# Side-chain replacements in a nanobody against cold shock protein Y4CH

The target was the bacterial probable cold shock protein Y4CH.

Target sequence: MASGTVKWFNSTKGFGFIAPDDGSPDVFVHISAVERAGLSTLKEGQKVSFEATQDRRSGKTSADNLRAL

Starting nanobody, numbered sequentially along the chain: EVQLLESGGGEVQPGGSLRLSCAASGFTSSYSWYSWYRQAPGKQREWVSTILTPSAINYAESVKGRFTISRDNAKNTLYLQMSSLRAEDTAVYYCAKQTVESTPGSGTANDYEYWGQGTLVTVKP

A model of the two together, with the target as the first chain:
Amino acid sequence: MASGTVKWFNSTKGFGFIAPDDGSPDVFVHISAVERAGLSTLKEGQKVSFEATQDRRSGKTSADNLRAL
Amino acid sequence: EVQLLESGGGEVQPGGSLRLSCAASGFTSSYSWYSWYRQAPGKQREWVSTILTPSAINYAESVKGRFTISRDNAKNTLYLQMSSLRAEDTAVYYCAKQTVESTPGSGTANDYEYWGQGTLVTVKP
Repeated sequence: MASGTVKWFNSTKGFGFIAPDDGSPDVFVHISAVERAGLSTLKEGQKVSFEATQDRRSGKTSADNLRAL
Repeated sequence: EVQLLESGGGEVQPGGSLRLSCAASGFTSSYSWYSWYRQAPGKQREWVSTILTPSAINYAESVKGRFTISRDNAKNTLYLQMSSLRAEDTAVYYCAKQTVESTPGSGTANDYEYWGQGTLVTVKP
């Protein structure tokens, strides 16, 4: 589990980025992960907890298991 | 309509360096993952590195500290700077582009994947 601040999210394009609190690189978040968390959208500046997972076959890292803080 | 064209491959001694380029046509303002993959003779294609933004970069463990991925959006070009090359790095290197897409439940599945032709890197024994 990590925590961070939503850098931006565009619900029309269906994705955005989270800036982790620990200074790690920004983490991509897809709208499907937002919907799985029971949220309609994310807002710039919103505090969240999340899990960042890397797909080792493609090198894509994305946020899941989101929770509004 | 997207075309990717790799260049910069060649022969190099162990410990040497090469810089691969991947020229993209049809660049859009949308976010896309750009990746390098490689395929050694008789082996499956393996992932090397992926960039989404300058702060969102990942490397395969086997190349961390030796390879650096970057992109120049003004030139629509992806780069792979390779150093400390080893015989095990010998492979055809491919660049790939994959678009970011919205949620599939709306019926819009725009996850397109584009590949270049490859450029051969040979690290001599």

All structures and changes in binding were predicted by computer rather than measured in the laboratory.

## Trial 1: S106P

According to the predictions, S106P in the binder's CDR3 appeared to boost binding. Serine had made no steady contact, and proline only grazed target S32 and S62, but the whole pose shifted. Binder Y37 and Y112 gained hydrogen bonds to the target backbone at R57 and S58, respectively, while binder W47 and E101 lost hydrogen bonds. The benefit may have come from this rearrangement more than from proline's own contacts. S106P was carried forward.

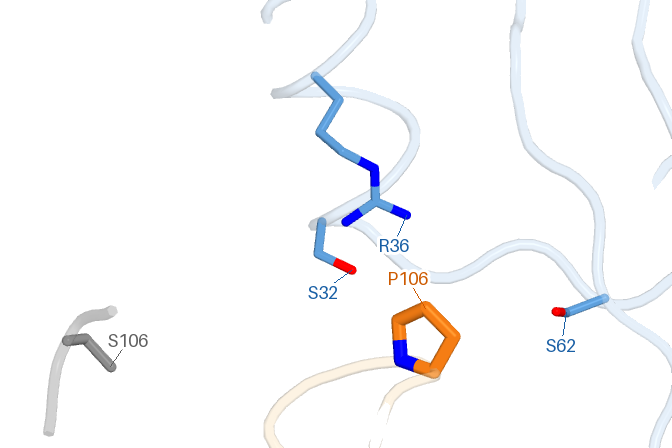
S106P near target S32, R36 and S62, with the old binder laid onto the new pose, the old side chain in gray, the new one in orange and target residues in blue. Throughout, dashed lines are the polar contacts of just the one model drawn; the text goes by what most predictions agree on, which may be fewer bonds.

## Trial 2: Y31F, W33Y and N110D

The complex with the binder bearing Y31F, W33Y and N110D was predicted to be looser than with the best design so far. In CDR1, F31 packed against target W8, F15 and F17 as tyrosine had, whereas Y33 kept tryptophan's contact with target K60 but lost F28. In CDR3, D110 gave up asparagine's faint contacts. The smaller ring at position 33 was a plausible cause, though not an isolated one. None of the replacements was kept.

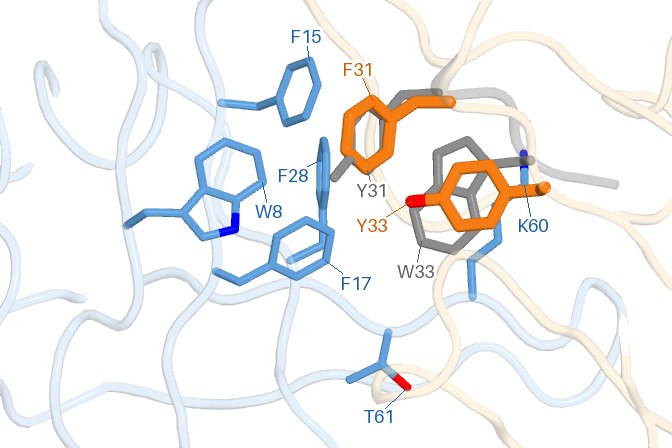
Y31F and W33Y with target W8, F15, F17, F28, K60 and T61.

## Trial 3: E101Q

The binder was altered by E101Q, and its predicted grip on the target stayed about as it was. This CDR3 glutamate had formed a salt bridge with target K13, whereas the uncharged glutamine only brushed K13 and F15. The charge pair seemed to add little, as often happens where water competes for both partners. E101 was retained.

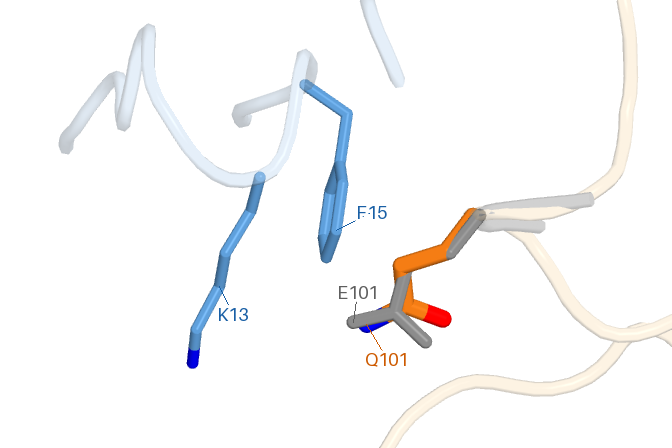
E101Q beside target K13 and F15.

## Trial 4: W33F

Introduced into the binder, W33F gave a predicted affinity that was severely compromised. Tryptophan had rested against target F28 and K60, but the variant could not be placed on the target with confidence. An aromatic ring alone was apparently insufficient, perhaps because the larger indole was needed to span both target side chains. W33 stayed.

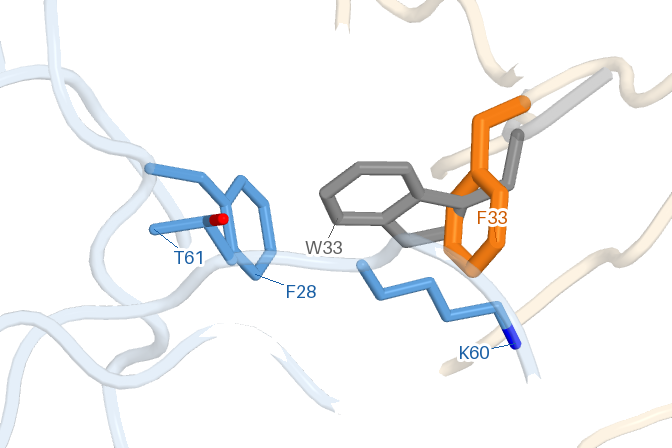
W33F laid onto the earlier design's pose, with target F28, K60 and T61.

## Trial 5: N110D

Modeled on its own, N110D appeared to leave binding essentially unaffected. Asparagine had lightly touched target D55, S58 and K60, and aspartate made no steady contact, so those interactions seemed dispensable. This pointed to the CDR1 replacements as the likelier source of the loss in trial 2. N110D was not adopted.

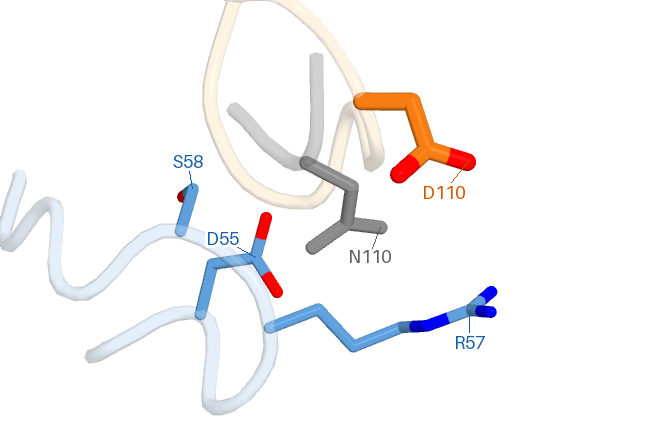
N110D near target D55, R57 and S58.

## Trial 6: P104N

When P104N was introduced into the best design so far, predicted binding was greatly weakened. This CDR3 proline had only skimmed target H30 and S32, yet the variant had no reliable pose. Such slight contacts did not explain so large a loss. Proline restricts the backbone and may have helped to shape the loop, and it was left in place.

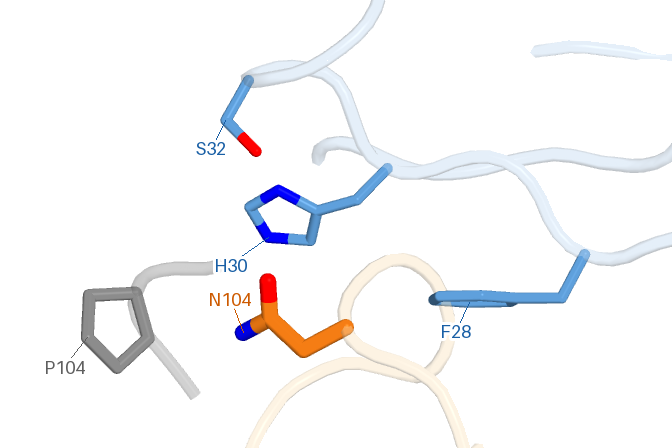
P104N laid onto the earlier design's pose, with target F28, H30 and S32.

## Trial 7: S35Y and P104L

In the calculations, S35Y with P104L appeared to compromise binding. In CDR1, Y35 packed against target S58 and K60, where serine had barely reached S58. Binder Y112 lost its contacts with those same residues, suggesting that the new ring displaced it, although binder W47 regained its hydrogen bond to the target backbone. L104 kept only a light touch on target S32. Either replacement could have been responsible, and both were dropped.

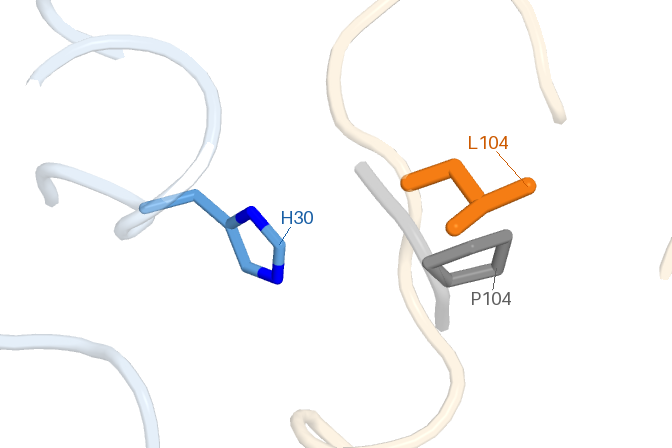
P104L beside target H30.

## Trial 8: W33F and P106R

The complex formed with the binder bearing W33F and P106R was expected to be far looser than with the best design so far. No dependable pose emerged to compare with the old contacts of W33 on target F28 and K60, or of P106 near target S32 and S62. Because W33F alone had caused a large loss, little could be inferred about the arginine. Neither was kept.

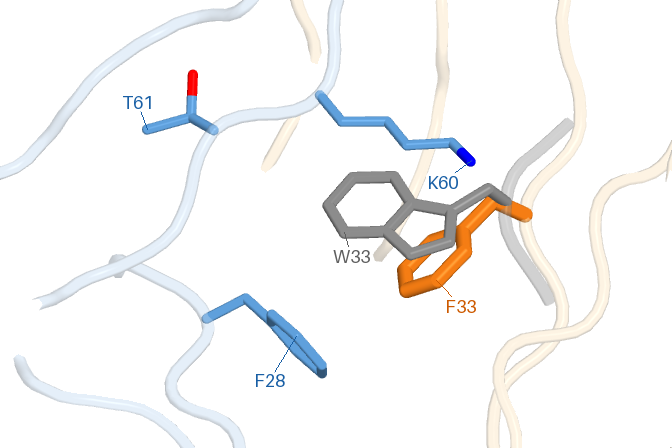
W33F superimposed on the earlier design's pose, beside target F28, K60 and T61.

## Trial 9: W33Y and Y112L

The binder was altered by W33Y and Y112L, and its modeled grip was thereby greatly loosened. Both original residues had packed against target K60, and Y112 in CDR3 had also hydrogen-bonded to the backbone of target S58. The variant's placement was uncertain. Shrinking both aromatic neighbors of the lysine may have removed too much support, though their separate shares were unknown. The pair was discarded.

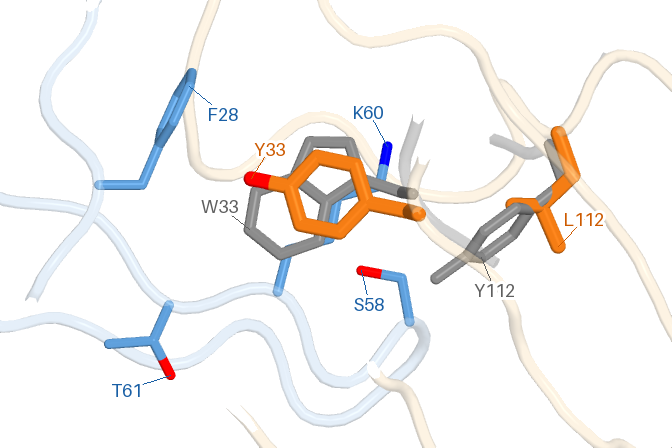
W33Y and Y112L with target F28, S58, K60 and T61.

## Trial 10: W33I and E101R

Introduced together, W33I and E101R gave a computed affinity that was much lower. Without a trustworthy pose, only the old contacts offered clues. Isoleucine probably could not cover target F28 and K60 as tryptophan had, and arginine put a positive charge where glutamate had paired with target K13. The effects were not separated, and neither replacement was kept.

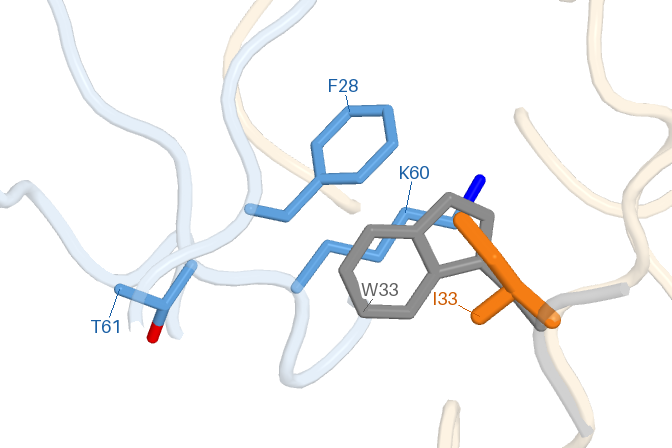
W33I laid onto the earlier design's pose, with target F28, K60 and T61.

## Trial 11: Y34M, S55T and T103L

Modeled in this case were Y34M, S55T and T103L, one in each CDR, and together they appeared to enhance binding. Position 34 had no steady target contact before or after. T55 exchanged serine's hydrogen bond to target D26 for a light touch on P25. L103 grazed target F28 and H30, where threonine had made a backbone hydrogen bond to H30. These contacts did not explain the gain, and no single replacement could be credited. All three were carried forward.

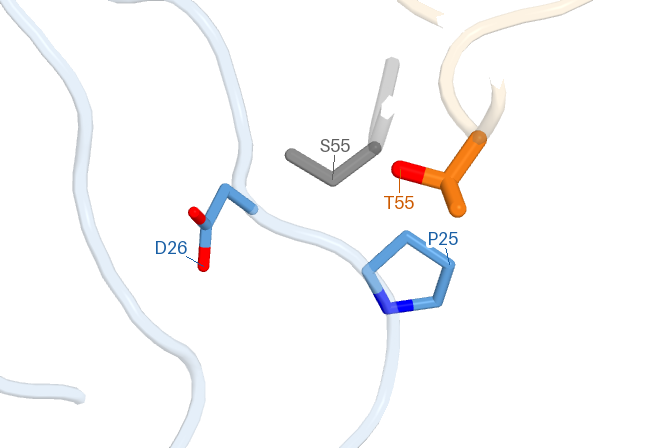
S55T beside target P25 and D26.

## Trial 12: P106W

When P106W was introduced into the best design so far, predicted binding was left essentially unchanged. Proline by now packed against target S32 and R36. Tryptophan instead lay against target F28, H30, K60 and S62, with hydrogen bonds to S32 and S62. The wider contact brought no net benefit, possibly because accommodating the large ring carried its own cost. It was not adopted.

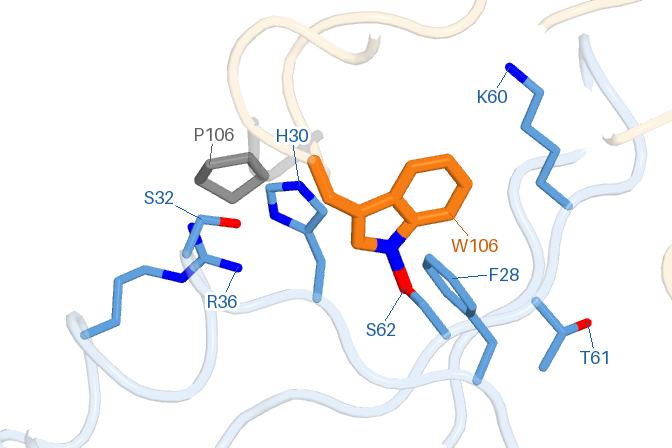
P106W among target F28, H30, S32, R36, K60, T61 and S62.

## Trial 13: T99D and P106L

According to the predictions, the CDR3 replacements T99D and P106L appeared to boost binding. Position 99 made no steady target contact in either form, and leucine touched target S32 and R36 more lightly than proline had. Elsewhere, binder W33 gained packing against target T61, and binder Q98 traded its hydrogen bond to target K60 for packing. An indirect adjustment of the loops was plausible, but could not be assigned to either replacement. Both were carried forward.

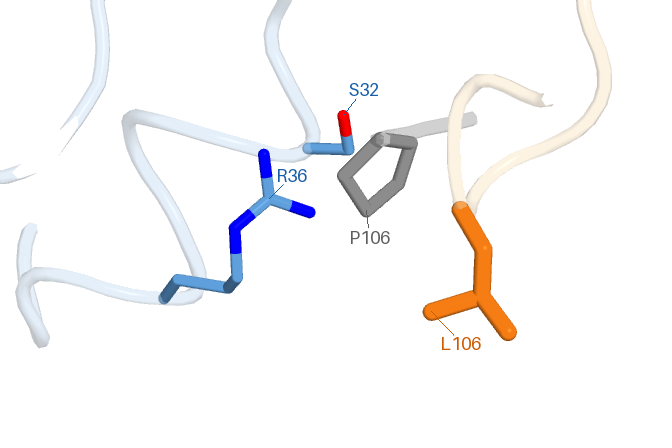
P106L beside target S32 and R36.

## Trial 14: T55M

The complex with the binder bearing T55M was predicted to be looser than with the best design so far. In that design, the CDR2 threonine had settled against target P25, which methionine scarcely touched. A short side chain seemed to fit this target loop better than a long, flexible one, and T55 was retained.

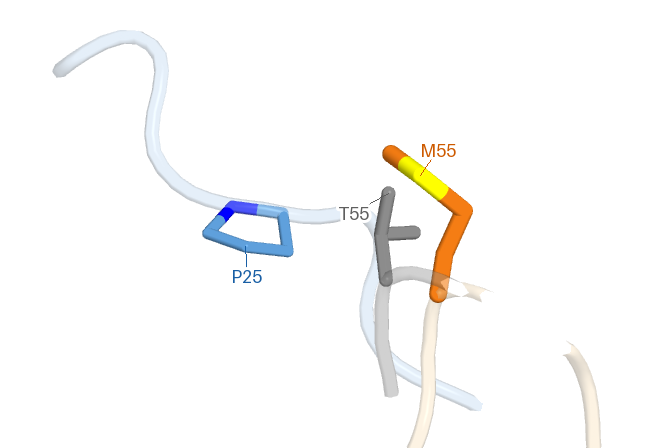
T55M beside target P25.

## Trial 15: W33Y, Q98E and P104R

The binder was altered by W33Y, Q98E and P104R, and its computed grip was loosened. Y33 still packed against target F28 and K60, and exchanged packing on T61 for a hydrogen bond to its backbone. In CDR3, E98 formed a salt bridge with target K60, while R104 lost proline's slight contact with target H30. The new polar interactions apparently did not make up for removing tryptophan and proline, though Q98E was never tested alone. The set was dropped.

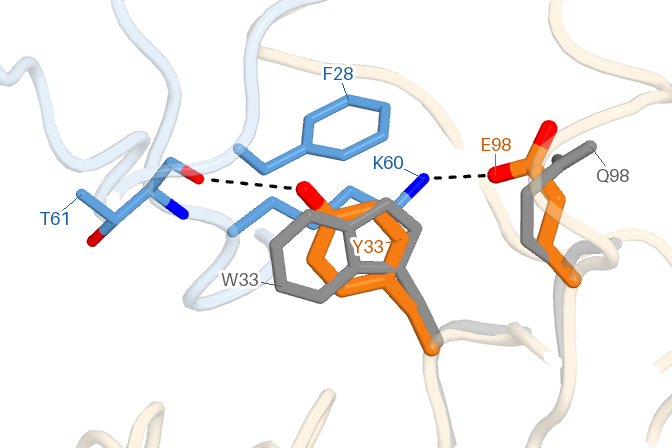
W33Y and Q98E with target F28, K60 and T61.

## Trial 16: N58D and E101Q

Introduced into the binder, N58D and E101Q gave a reduced predicted affinity. In CDR2, D58 hydrogen-bonded to target Q54 and T61 but lost asparagine's bond to the backbone of G59. Q101 gave up the salt bridge with target K13 and packed against F15. Since E101Q had been neutral in an earlier design, suspicion fell on aspartate, whose charged side chain cannot donate a hydrogen bond as an amide can. Neither was kept.

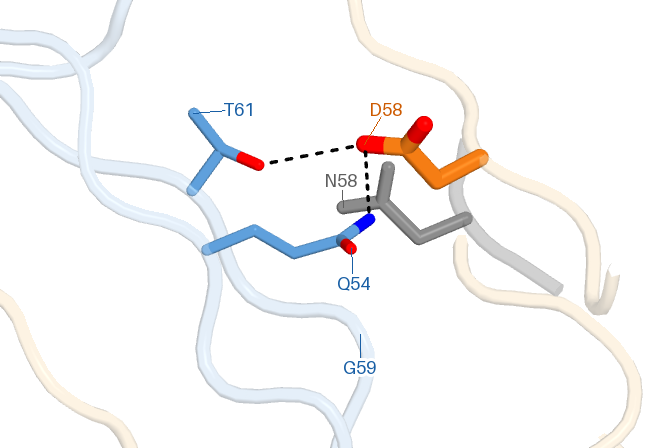
N58D with target Q54, G59 and T61.

## Trial 17: T55L and G107R

Modeled together, T55L and G107R appeared to impair binding. Leucine only brushed target P25 and D26, losing threonine's closer packing much as methionine had. Position 107 in CDR3 had no steady target contact as glycine or arginine, while binder E101 lost its packing against target K13. Extra bulk at position 55 or the loss of glycine's flexibility could have contributed. Both replacements were set aside.

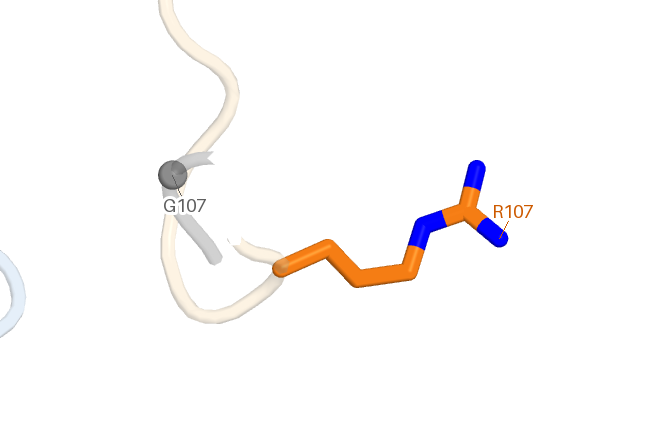
G107R, with the old binder laid onto the new pose and no target residue close enough to be drawn.

## Trial 18: G107P

When G107P was introduced into the best design so far, predicted binding was weakened. Proline packed against target K60, which glycine had not done, but binder Q98 lost its own packing on that lysine. Glycine allows backbone angles that other residues disfavor, and the loop may have depended on that freedom. G107 stayed.

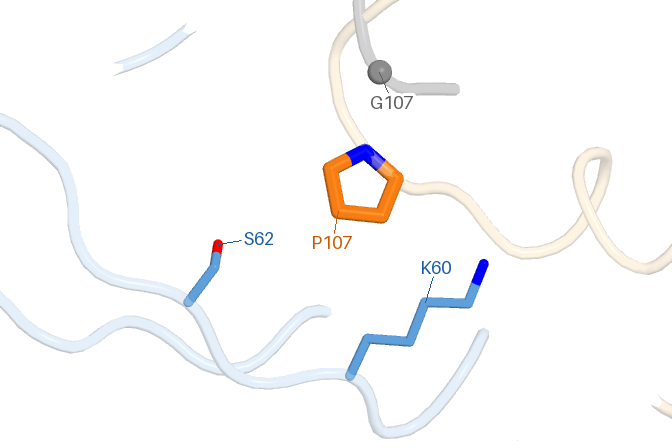
G107P near target K60 and S62, with the old binder laid onto the new pose.

## Trial 19: A109D

In the calculations, A109D appeared to be neutral. This CDR3 alanine had made a backbone hydrogen bond to target S58, whereas aspartate merely grazed target K60 and formed no salt bridge. The lost bond may have mattered little, or been offset by weak attraction to the lysine. A109 was retained.

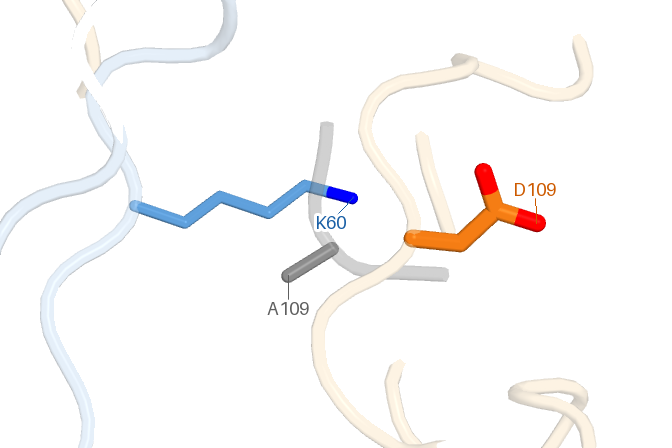
A109D beside target K60.

## The final design

The best design overall came from trial 13 and differed from the start by Y34M, S55T, T99D, T103L and S106L. It was predicted to bind far better than the starting nanobody, with moderate confidence in the modeled interface.

Final sequence: EVQLLESGGGEVQPGGSLRLSCAASGFTSSYSWMSWYRQAPGKQREWVSTILTPTAINYAESVKGRFTISRDNAKNTLYLQMSSLRAEDTAVYYCAKQDVESLPGLGTANDYEYWGQGTLVTVKP

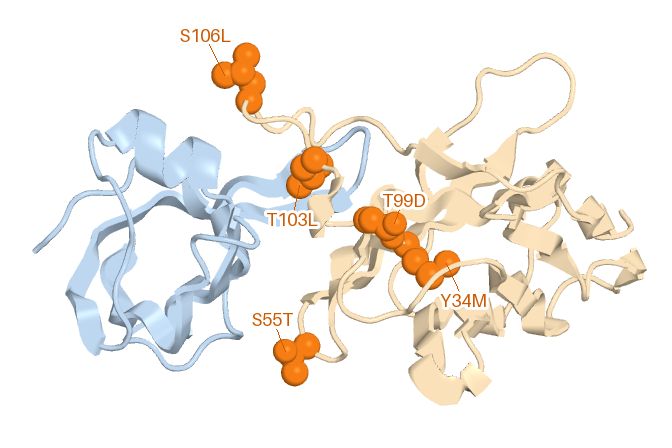
The whole final complex, with the target in pale blue, the binder in pale orange and side chains that differ from the start as orange spheres.

## What the target wants from a binder

The predictions favored aromatic and aliphatic side chains over the target's aromatic strands. Binder Y31 covered target W8, F15 and F17, while binder L52, T53 and V100 added packing across F15, F17 and F28. The clearest preference was for tryptophan at binder position 33, spanning target F28, K60 and T61. Every variant lacking it fared worse, although only phenylalanine was tested alone.

Along target R57 to T61, the favored design supplied hydrogen bonds, largely to the backbone, from binder Y37, W47, T50, N58 and Y112, with the rings of W47 and Y112 also packing there. The predictions further favored a compact threonine at binder position 55, proline at 104 and glycine at 107. Position 106 accepted nonpolar residues of quite different sizes.

The replacements to avoid, on these predictions, were smaller side chains at binder position 33, longer ones at 55, any loss of P104 or G107, and probably aspartate at 58 and leucine at 112. Charge pairing seemed less important: the salt bridge to target K13 was dispensable when removed alone, and a new one to target K60 did not rescue the variant that carried it.